Client: My target is mitochondrial succinate dehydrogenase assembly factor 2: MPENGPNPYIERPNEGITEKRARLLYQSRKRGMSENGLILSTFAAKYLSSFDKDQLVLYDKLINIPSNDWDLFYWATGVKETPSEFQNEIMELLKKHVKNEAKETRYRQPDLY

My starting design is a 65-residue minibinder: DPLSAEERAERERMERFAFRLLDNLARESGLSPEELARLVMKALGNFVEAPFLRRVIRRYFRRNQ

A model of the two together, with the target as the first chain:
């Protein structure tokens, strides 16, 4: 038997990878801070379709475990250090996204769909 | 060179966000104005051009004198 189960993150029962990806796309758009909504919605649009199950779980934890949306912004922009529990490939990809691509997207609002 | 109405609205929104960011950082720590400016440049330098952001930061500290 594995040692103790995961920390407070509990995967949703009966959620397949397709459903998880769709849920995370929705949650990326629905943030308390609109600035995070723009960052995460553009990140999700670029990357979520290519994430495997393990990457989706890491992203799920990142956007759903923290209780304060300011913290996510601080970590992604480097204003505060990322806690060890979120130091992973998804956070590094998000930091790269914020540094190199979000600037152009955020400065000019996306046009109509 | 004048900005379009849409670009001006976006810059005003970013200025309001920068003020909220400055307020939040200043409340959490006793950082000097220089340290606050550095953190805001780090946080928002990927979102807006540096000359605009420096003007916003200067305006913030004038309002809080």
């Amino acid at each position: 038997m594995p040692e103790n189960g995961p920390n407070p993150y509990i995967e949703r029962p009966n959620e397949g990878i397709t459903e998880k990806r769709a849920r995370l796309l929705y949650q990326s758009r629905k943030r308390g801070m609109s600035e995070n909504g723009l960052i995460l919605s553009t990140f999700a649009a670029k990357y979520l379709s290519s994430f495997d199950k393990d990457q989706l779980v890491l992203y799920d934890k990142l956007i759903n475990i923290p209780s304060n949306d300011w913290d996510l912004f601080y970590w992604a922009t480097g204003v505060k250090e990322t806690p060890s529990e979120f130091q992973n490939e998804i956070m590094e990809l998000l930091k790269k996204h914020v540094k190199n691509e979000a600037k152009e997207t955020r400065y000019r609002q996306p046009d109509l769909y | 060179d004048p900005l379009s109405a849409e670009e001006r609205a976006e810059r005003e929104r970013m200025e309001r966000f920068a003020f909220r960011l400055l307020d939040n950082l200043a409340r959490e720590s006793g950082l000097s104005p220089e340290e606050l400016a550095r953190l805001v440049m780090k946080a928002l330098g990927n979102f807006v051009e540096a000359p605009f952001l420096r003007r916003v930061i200067r305006r913030y500290f004038r309002r809080n004198q």

How does it sit?

Consultant: All structures and binding outcomes here are computed, not measured. On the binder's first helix, Phe17, Arg20, Leu21, Asn24 and Leu25 cover an aromatic patch formed by target Trp70, Phe73 and Tyr74. Binder Arg20 and Glu28 form salt bridges with target Glu35 and Lys80, respectively. The second helix lies against target Phe73, Gly78 and Val79, and its Phe47 reaches target Ile39, Val98 and Arg106.

Client: Binder Leu21 rests on that aromatic patch. What affinity change is expected from leucine 21 to methionine?

Consultant: A predicted increase. Methionine keeps the same partners, and its flexible chain may fit them more comfortably, though nearby contacts also shift. This candidate becomes the parent sequence, the basis for further replacements and comparisons.

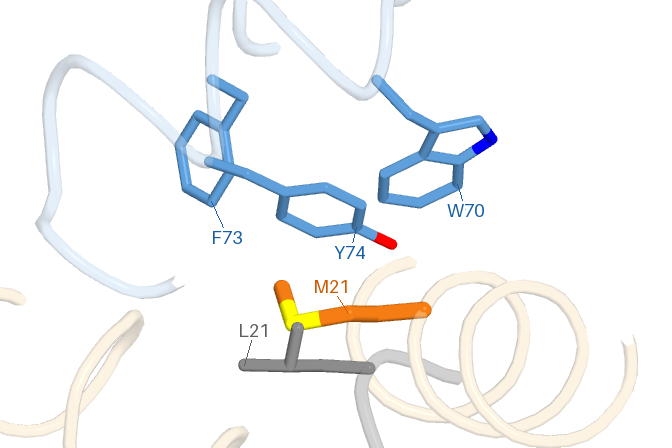
Leucine 21 to methionine beside target Trp70, Phe73 and Tyr74, with the old side chain gray, the new orange and target residues blue. Throughout, dashed lines are the polar contacts of just the one model drawn; only those that persist from model to model count as bonds in the text.

Client: Binder Phe17 touches target Met33, Glu35, Trp70 and Phe73, while Arg20 meets target Trp70 and Leu25 target Tyr74. Does predicted binding fall with phenylalanine 17 to glutamate, arginine 20 to valine and leucine 25 to lysine?

Consultant: Yes, sharply, and no reliable pose emerges. Charges probably suit the aromatic patch poorly, but no replacement can be blamed individually.

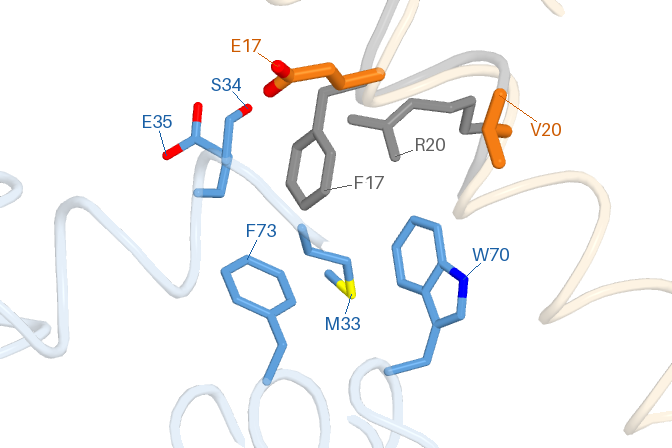
Phenylalanine 17 to glutamate and arginine 20 to valine, overlaid on the earlier pose, near target Met33, Glu35, Trp70 and Phe73.

Client: Is arginine 11 to methionine with alanine 43 to threonine worth pursuing?

Consultant: Binder Arg11 has no steady partner, and Ala43 grazes target Phe73, Thr77 and Val79. This candidate is predicted to bind far worse, and its placement is uncertain. Branched threonine may crowd a tight spot, though its effect isn't isolated.

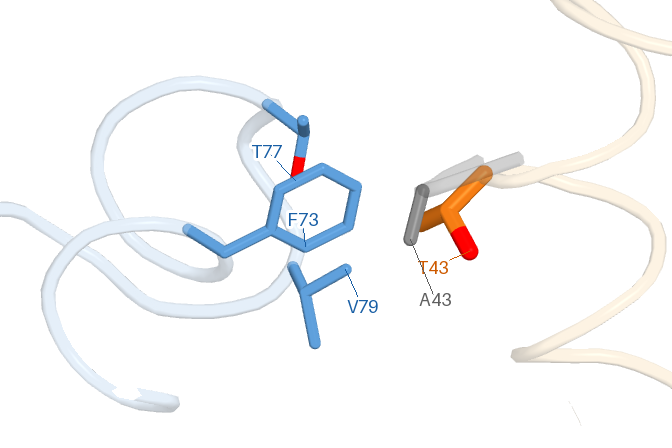
Alanine 43 to threonine beside target Phe73, Thr77 and Val79.

Client: Binder Met14 brushes target Glu35, and Leu44 leans on target Phe73. Do arginine 11 to isoleucine, methionine 14 to glutamine and leucine 44 to isoleucine make a weaker or stronger partner?

Consultant: Much weaker, the prediction suggests. Without a trustworthy pose, a poorer fit of isoleucine against target Phe73 is only a guess.

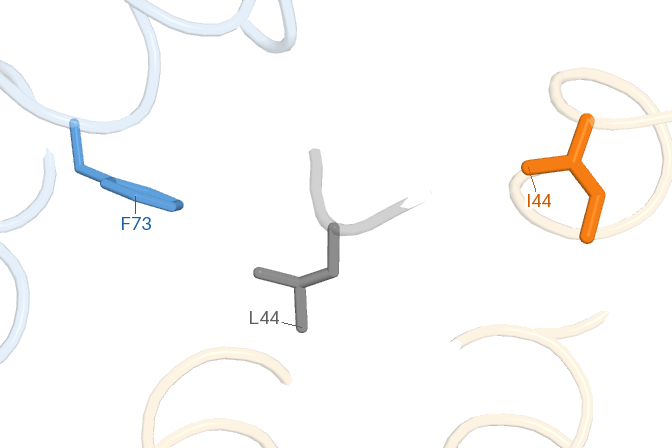
Leucine 44 to isoleucine, overlaid on the earlier pose, beside target Phe73.

Client: Are alanine 5 to proline, glutamate 10 to histidine and asparagine 24 to histidine neutral together? Of these, only Asn24 has steady contacts in the parent sequence, touching target Trp70 and hydrogen-bonding to target Tyr74.

Consultant: No, they are predicted to help. Binder His24 keeps the hydrogen bond and adds packing against target Tyr74, while His10 meets target Gln109. A polar ring plausibly suits the aromatic patch, but the credit belongs to the set. All three enter the parent sequence.

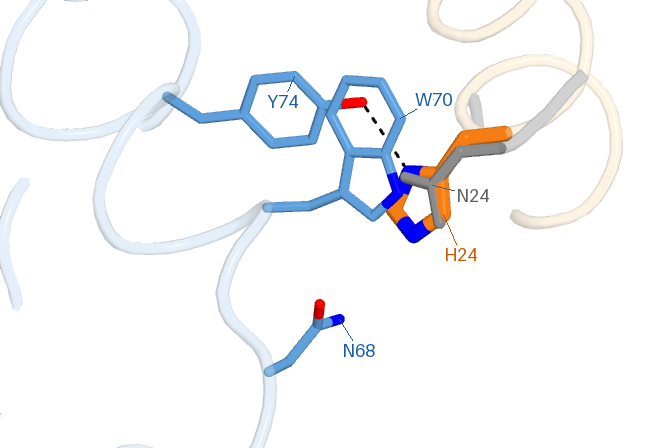
Asparagine 24 to histidine beside target Asn68, Trp70 and Tyr74.

Client: Binder His24 and Leu25 now share target Tyr74, and Glu28 pairs with target Lys80 while lying near the target's like-charged Asp71. Predict the consequence of histidine 24 to tryptophan, leucine 25 to tyrosine and glutamate 28 to tyrosine.

Consultant: Much weaker engagement is expected, with no dependable binding position. These larger rings may overcrowd the surface, and tyrosine cannot keep the salt bridge.

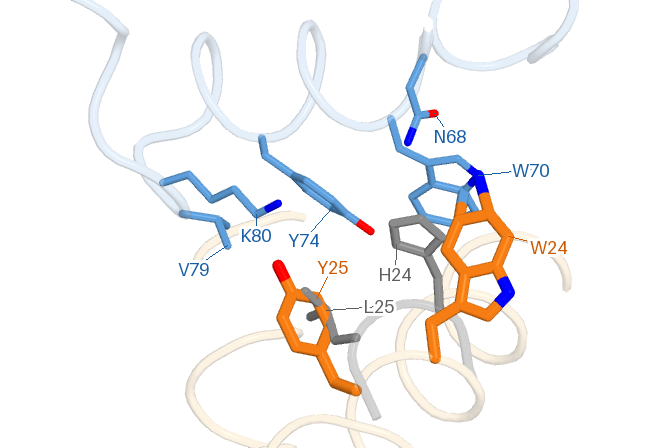
Histidine 24 to tryptophan and leucine 25 to tyrosine near target Trp70, Tyr74 and Lys80.

Client: Binder Ser4 and Glu6 touch target Tyr113, the glutamate with a hydrogen bond. What affinity change is expected from serine 4 to glutamine with glutamate 6 to aspartate?

Consultant: None to speak of in the prediction. Both lose that tyrosine, and binder Asp6 merely skims target Arg108, so those contacts seem dispensable. The parent sequence stays.

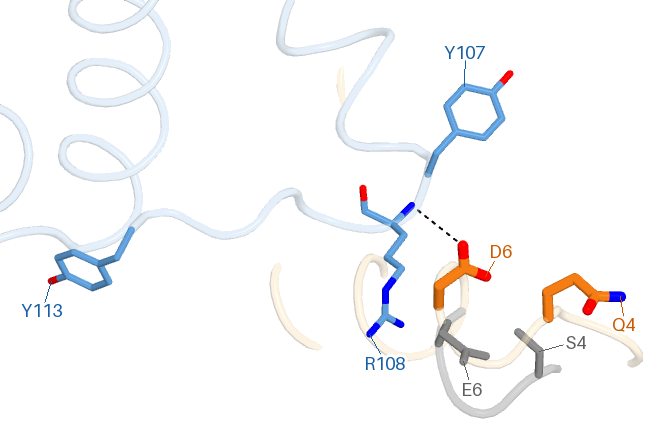
Serine 4 to glutamine and glutamate 6 to aspartate near target Tyr107, Arg108 and Tyr113.

Client: Does predicted binding drop after proline 5 to arginine, arginine 20 to asparagine and leucine 25 to glutamine? Binder Pro5 has no steady partner, Arg20 contacts target Glu35 and Trp70, and Leu25 target Tyr74.

Consultant: Yes, greatly. Binder Asn20 still touches target Trp70, and Gln25 adds a hydrogen bond to target Tyr74, but the salt bridges to target Glu35 and Lys80 disappear. The new bond probably cannot compensate.

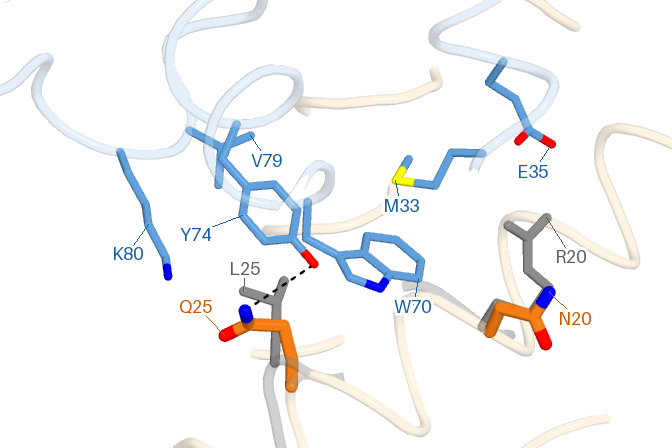
Arginine 20 to asparagine and leucine 25 to glutamine near target Glu35, Trp70, Tyr74 and Lys80.

Client: Binder Ala43 still grazes target Phe73, Thr77 and Val79, and Asn46 brushes target Ala102 and Arg106. Is alanine 43 to glycine with asparagine 46 to isoleucine worth pursuing?

Consultant: Yes, it is predicted to bind better. Binder Ile46 settles against target Ala102, Phe47 gains target Phe73, and His24 hydrogen-bonds to target Asn68. Binder Met21 trades target Phe73 for Val79. Added nonpolar surface and reduced bulk may together seat the helix better. Both join the parent sequence.

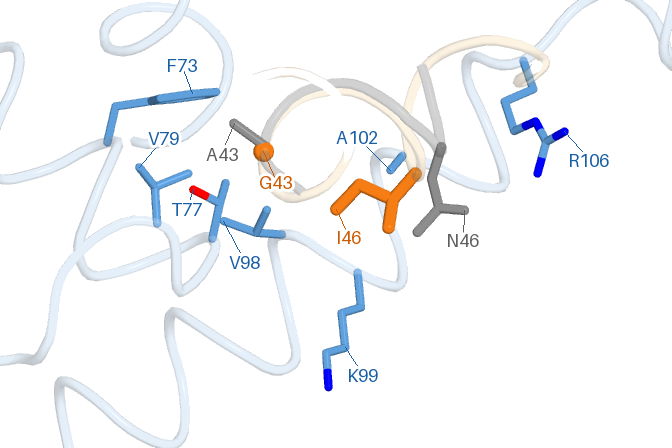
Alanine 43 to glycine and asparagine 46 to isoleucine near target Phe73, Val79, Ala102 and Arg106.

Client: Do methionine 14 to isoleucine, glycine 43 to alanine and glutamate 49 to proline make a weaker or stronger partner?

Consultant: Binder Met14 now lacks steady contact, Gly43 skims the surface around target Phe73, and Glu49, in a loop, touches target Gln109. The candidate is predicted to be far weaker. Binder Ala43 meets target Phe73 while Phe47 loses it, and the contacts with target Asn68 and Gln109 at positions 24 and 49 vanish. The restored methyl may obstruct close seating, though the other replacements could contribute.

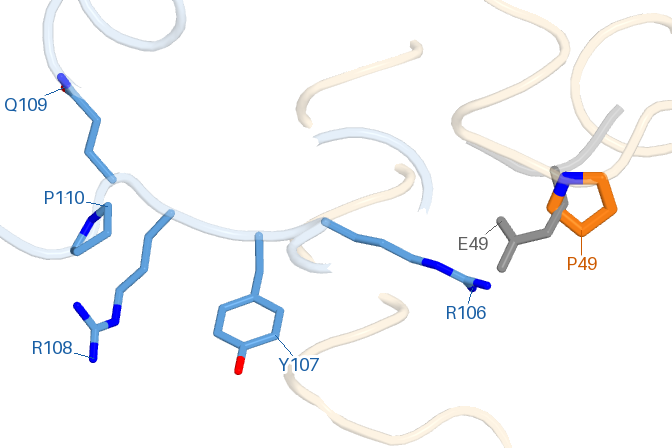
Glutamate 49 to proline beside target Arg106 through Pro110.

Client: Binder Leu31 sits in a loop without a regular target partner. Is leucine 31 to arginine neutral?

Consultant: Yes, as modelled. Arginine finds no partner either, which is probably why. It isn't carried forward.

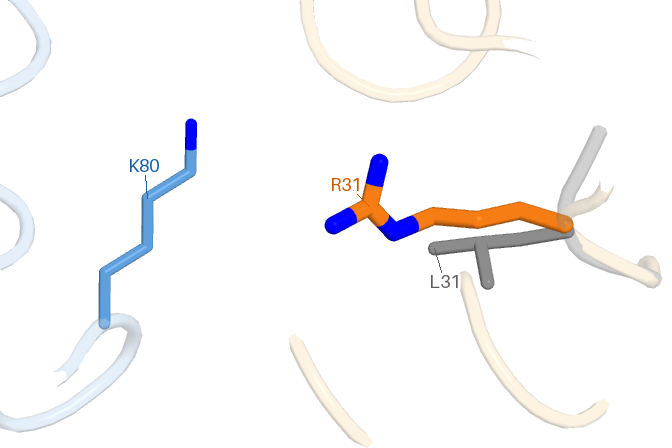
Leucine 31 to arginine near target Lys80, with the old binder overlaid on the new pose.

Client: Binder Arg20 bridges to target Glu35, and Glu49 rests on target Gln109. Does predicted binding decline with arginine 20 to isoleucine and glutamate 49 to glutamine?

Consultant: Yes, steeply. Binder Ile20 retains packing against target Trp70, but both contacts you mention go, as does the hydrogen bond to target Asn68. The lost salt bridge is a plausible cause, though this pair cannot establish it.

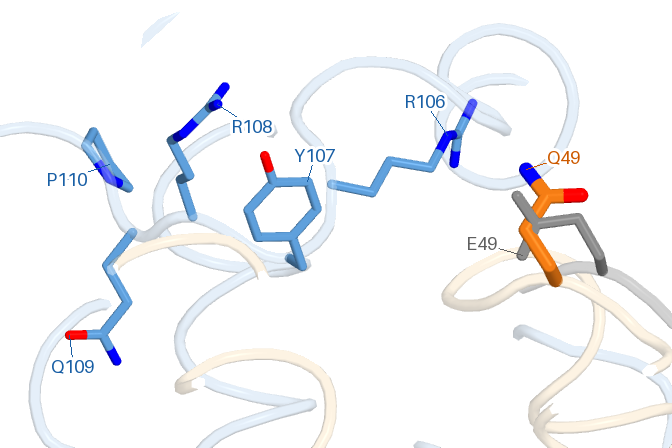
Glutamate 49 to glutamine beside target Arg106 through Pro110.

Client: Arg58, on the binder's third helix, makes no lasting target contact. Is arginine 58 to alanine worth pursuing?

Consultant: Not for binding, which is predicted to stay about level. Alanine likewise lies clear of the interface.

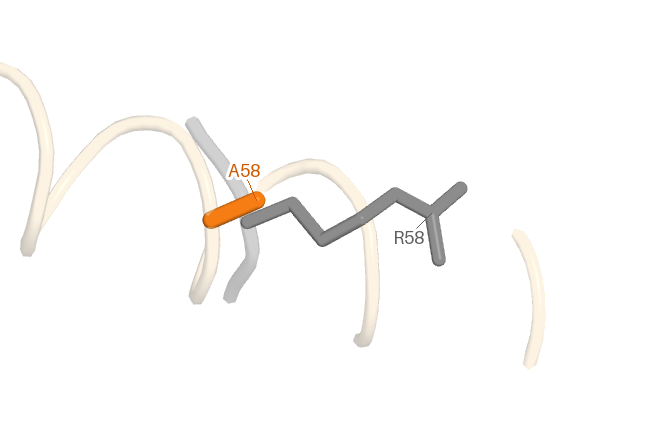
Arginine 58 to alanine, with no target residue close enough to draw.

Client: Does glutamate 49 to aspartate, shortening the side chain that touches target Gln109, give a weaker or stronger partner?

Consultant: Apparently neither, by prediction. Binder Asp49 loses that contact and only brushes target Arg106, suggesting the contact contributes little.

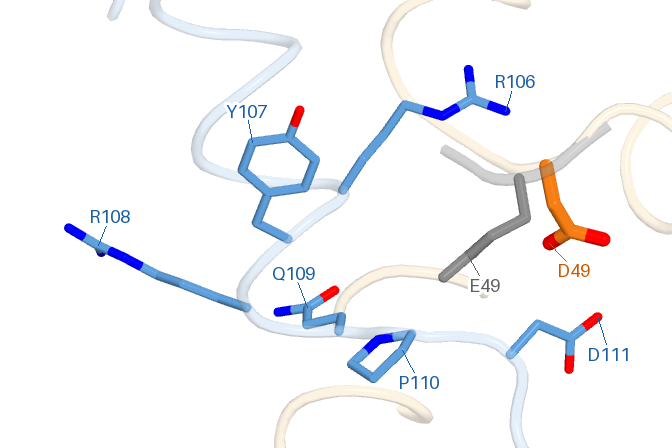
Glutamate 49 to aspartate beside target Arg106 through Asp111.

Client: Is arginine 20 to valine neutral on its own? The arginine contacts target Glu35 and Trp70.

Consultant: No, it harms predicted binding. Valine still touches the tryptophan but cannot pair with the glutamate. This single replacement points to the value of arginine's charge and reach.

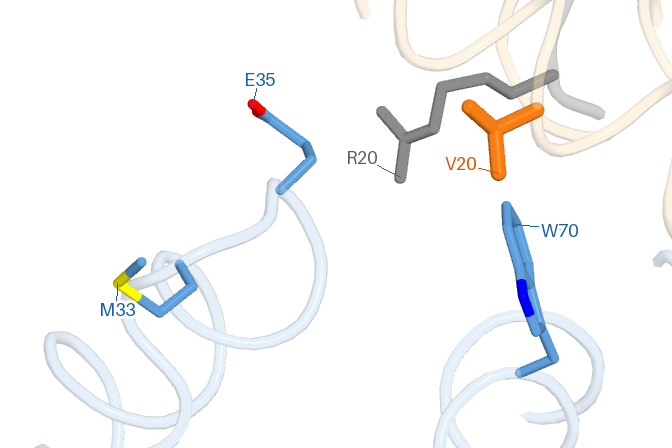
Arginine 20 to valine beside target Met33, Glu35 and Trp70.

Client: Binder Phe17 nestles among target Met33, Glu35, Trp70 and Phe73. What do you predict for phenylalanine 17 to lysine?

Consultant: Weaker engagement is expected. Lysine keeps target Glu35 and Trp70 but loses Met33 and Phe73. A slender charged chain probably cannot fill this largely nonpolar site as a ring does.

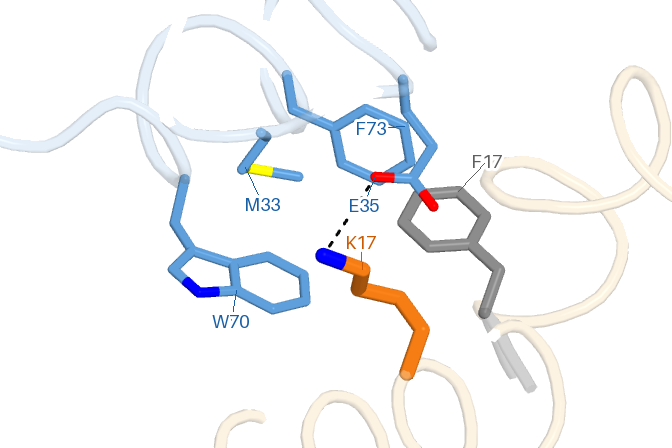
Phenylalanine 17 to lysine beside target Met33, Glu35, Trp70 and Phe73.

Client: What affinity change is expected from glutamate 49 to valine, removing the charge next to target Gln109?

Consultant: Essentially none is predicted. Valine leaves that glutamine and just grazes target Arg106. Charge seems unnecessary here, which casts more suspicion on the companion replacements in the earlier losses involving this position.

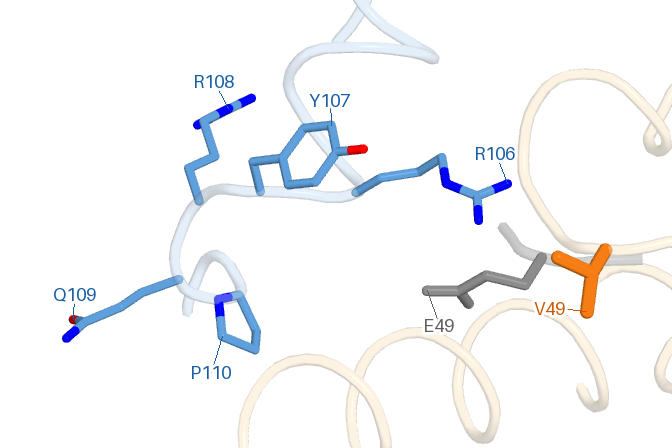
Glutamate 49 to valine beside target Arg106 through Pro110.

Client: Binder Leu25 lies against target Tyr74. Does predicted binding go down with leucine 25 to isoleucine?

Consultant: Yes, it does. Isoleucine touches the same tyrosine, so the contacts don't explain the loss. Branching nearer the backbone may suit the helix or the packing less well.

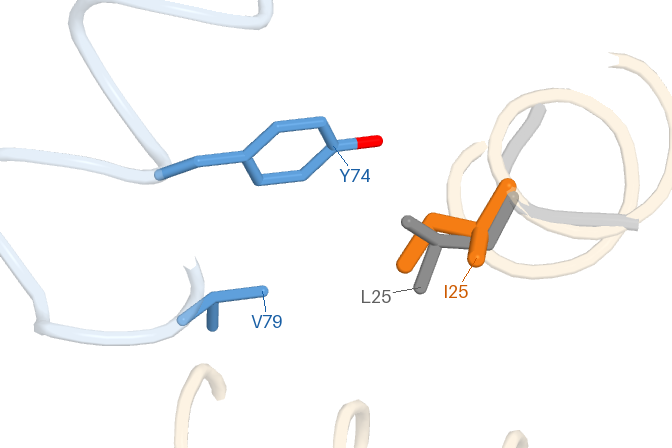
Leucine 25 to isoleucine beside target Tyr74 and Val79.

Client: Arg55, on the binder's third helix, has no steady target partner. Is arginine 55 to tyrosine worth taking up?

Consultant: Not for predicted binding, which hardly moves. Tyrosine gains no contact. Binder His24 loses its hydrogen bond to target Asn68, suggesting that bond is not essential.

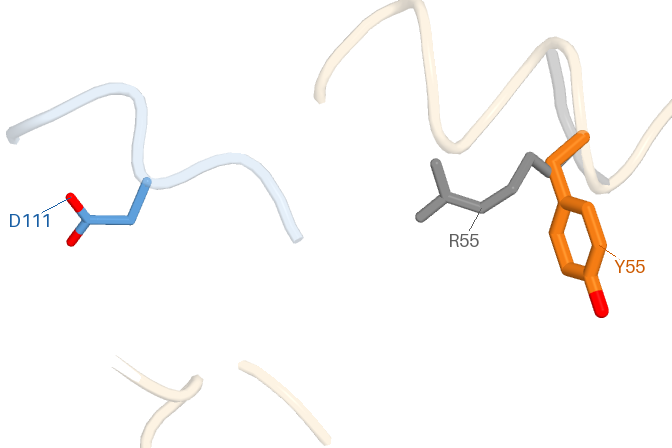
Arginine 55 to tyrosine near target Asp111.

Client: Which design comes out best overall?

Consultant: The candidate carrying alanine 5 to proline, glutamate 10 to histidine, leucine 21 to methionine, asparagine 24 to histidine, alanine 43 to glycine and asparagine 46 to isoleucine. It is predicted to bind far better than the start, with a confidently modelled interface.

Its sequence is: DPLSPEERAHRERMERFAFRMLDHLARESGLSPEELARLVMKGLGIFVEAPFLRRVIRRYFRRNQ

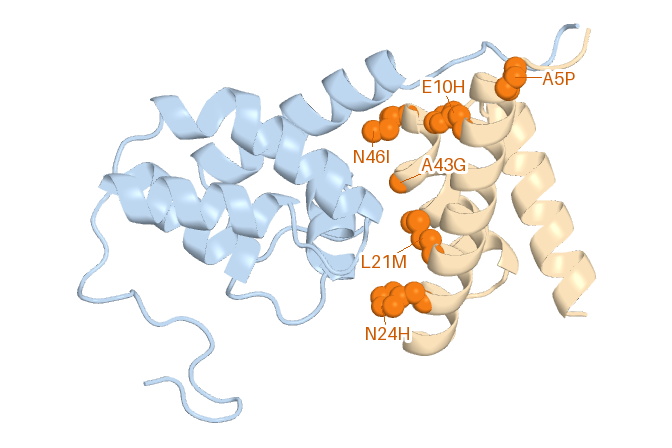
The final complex, with the target pale blue, the binder pale orange and side chains differing from the start as orange spheres.

Client: What does this target want from a binder?

Consultant: The predictions favor close, mostly nonpolar coverage of target Trp70, Phe73 and Tyr74. On the binder's first helix, that means an aromatic ring at 17, flexible methionine at 21 and leucine at 25. Histidine at 24 both packs and hydrogen-bonds, though its benefit isn't isolated. Charges flank this patch: binder Arg20 pairs with target Glu35 and, with less direct evidence of its value, binder Glu28 with target Lys80.

On the second helix, they favor tiny Gly43 together with nonpolar Ile46, with binder Leu44 and Phe47 against target Phe73. Binder positions 4, 6, 31, 49, 55 and 58 tolerate some replacements without predicted gain.

They argue against a charge at binder position 17, losing arginine at 20, and even isoleucine at 25. Added bulk at 43, or across 24, 25 and 28, also looks unfavorable, although that evidence comes only from combined replacements.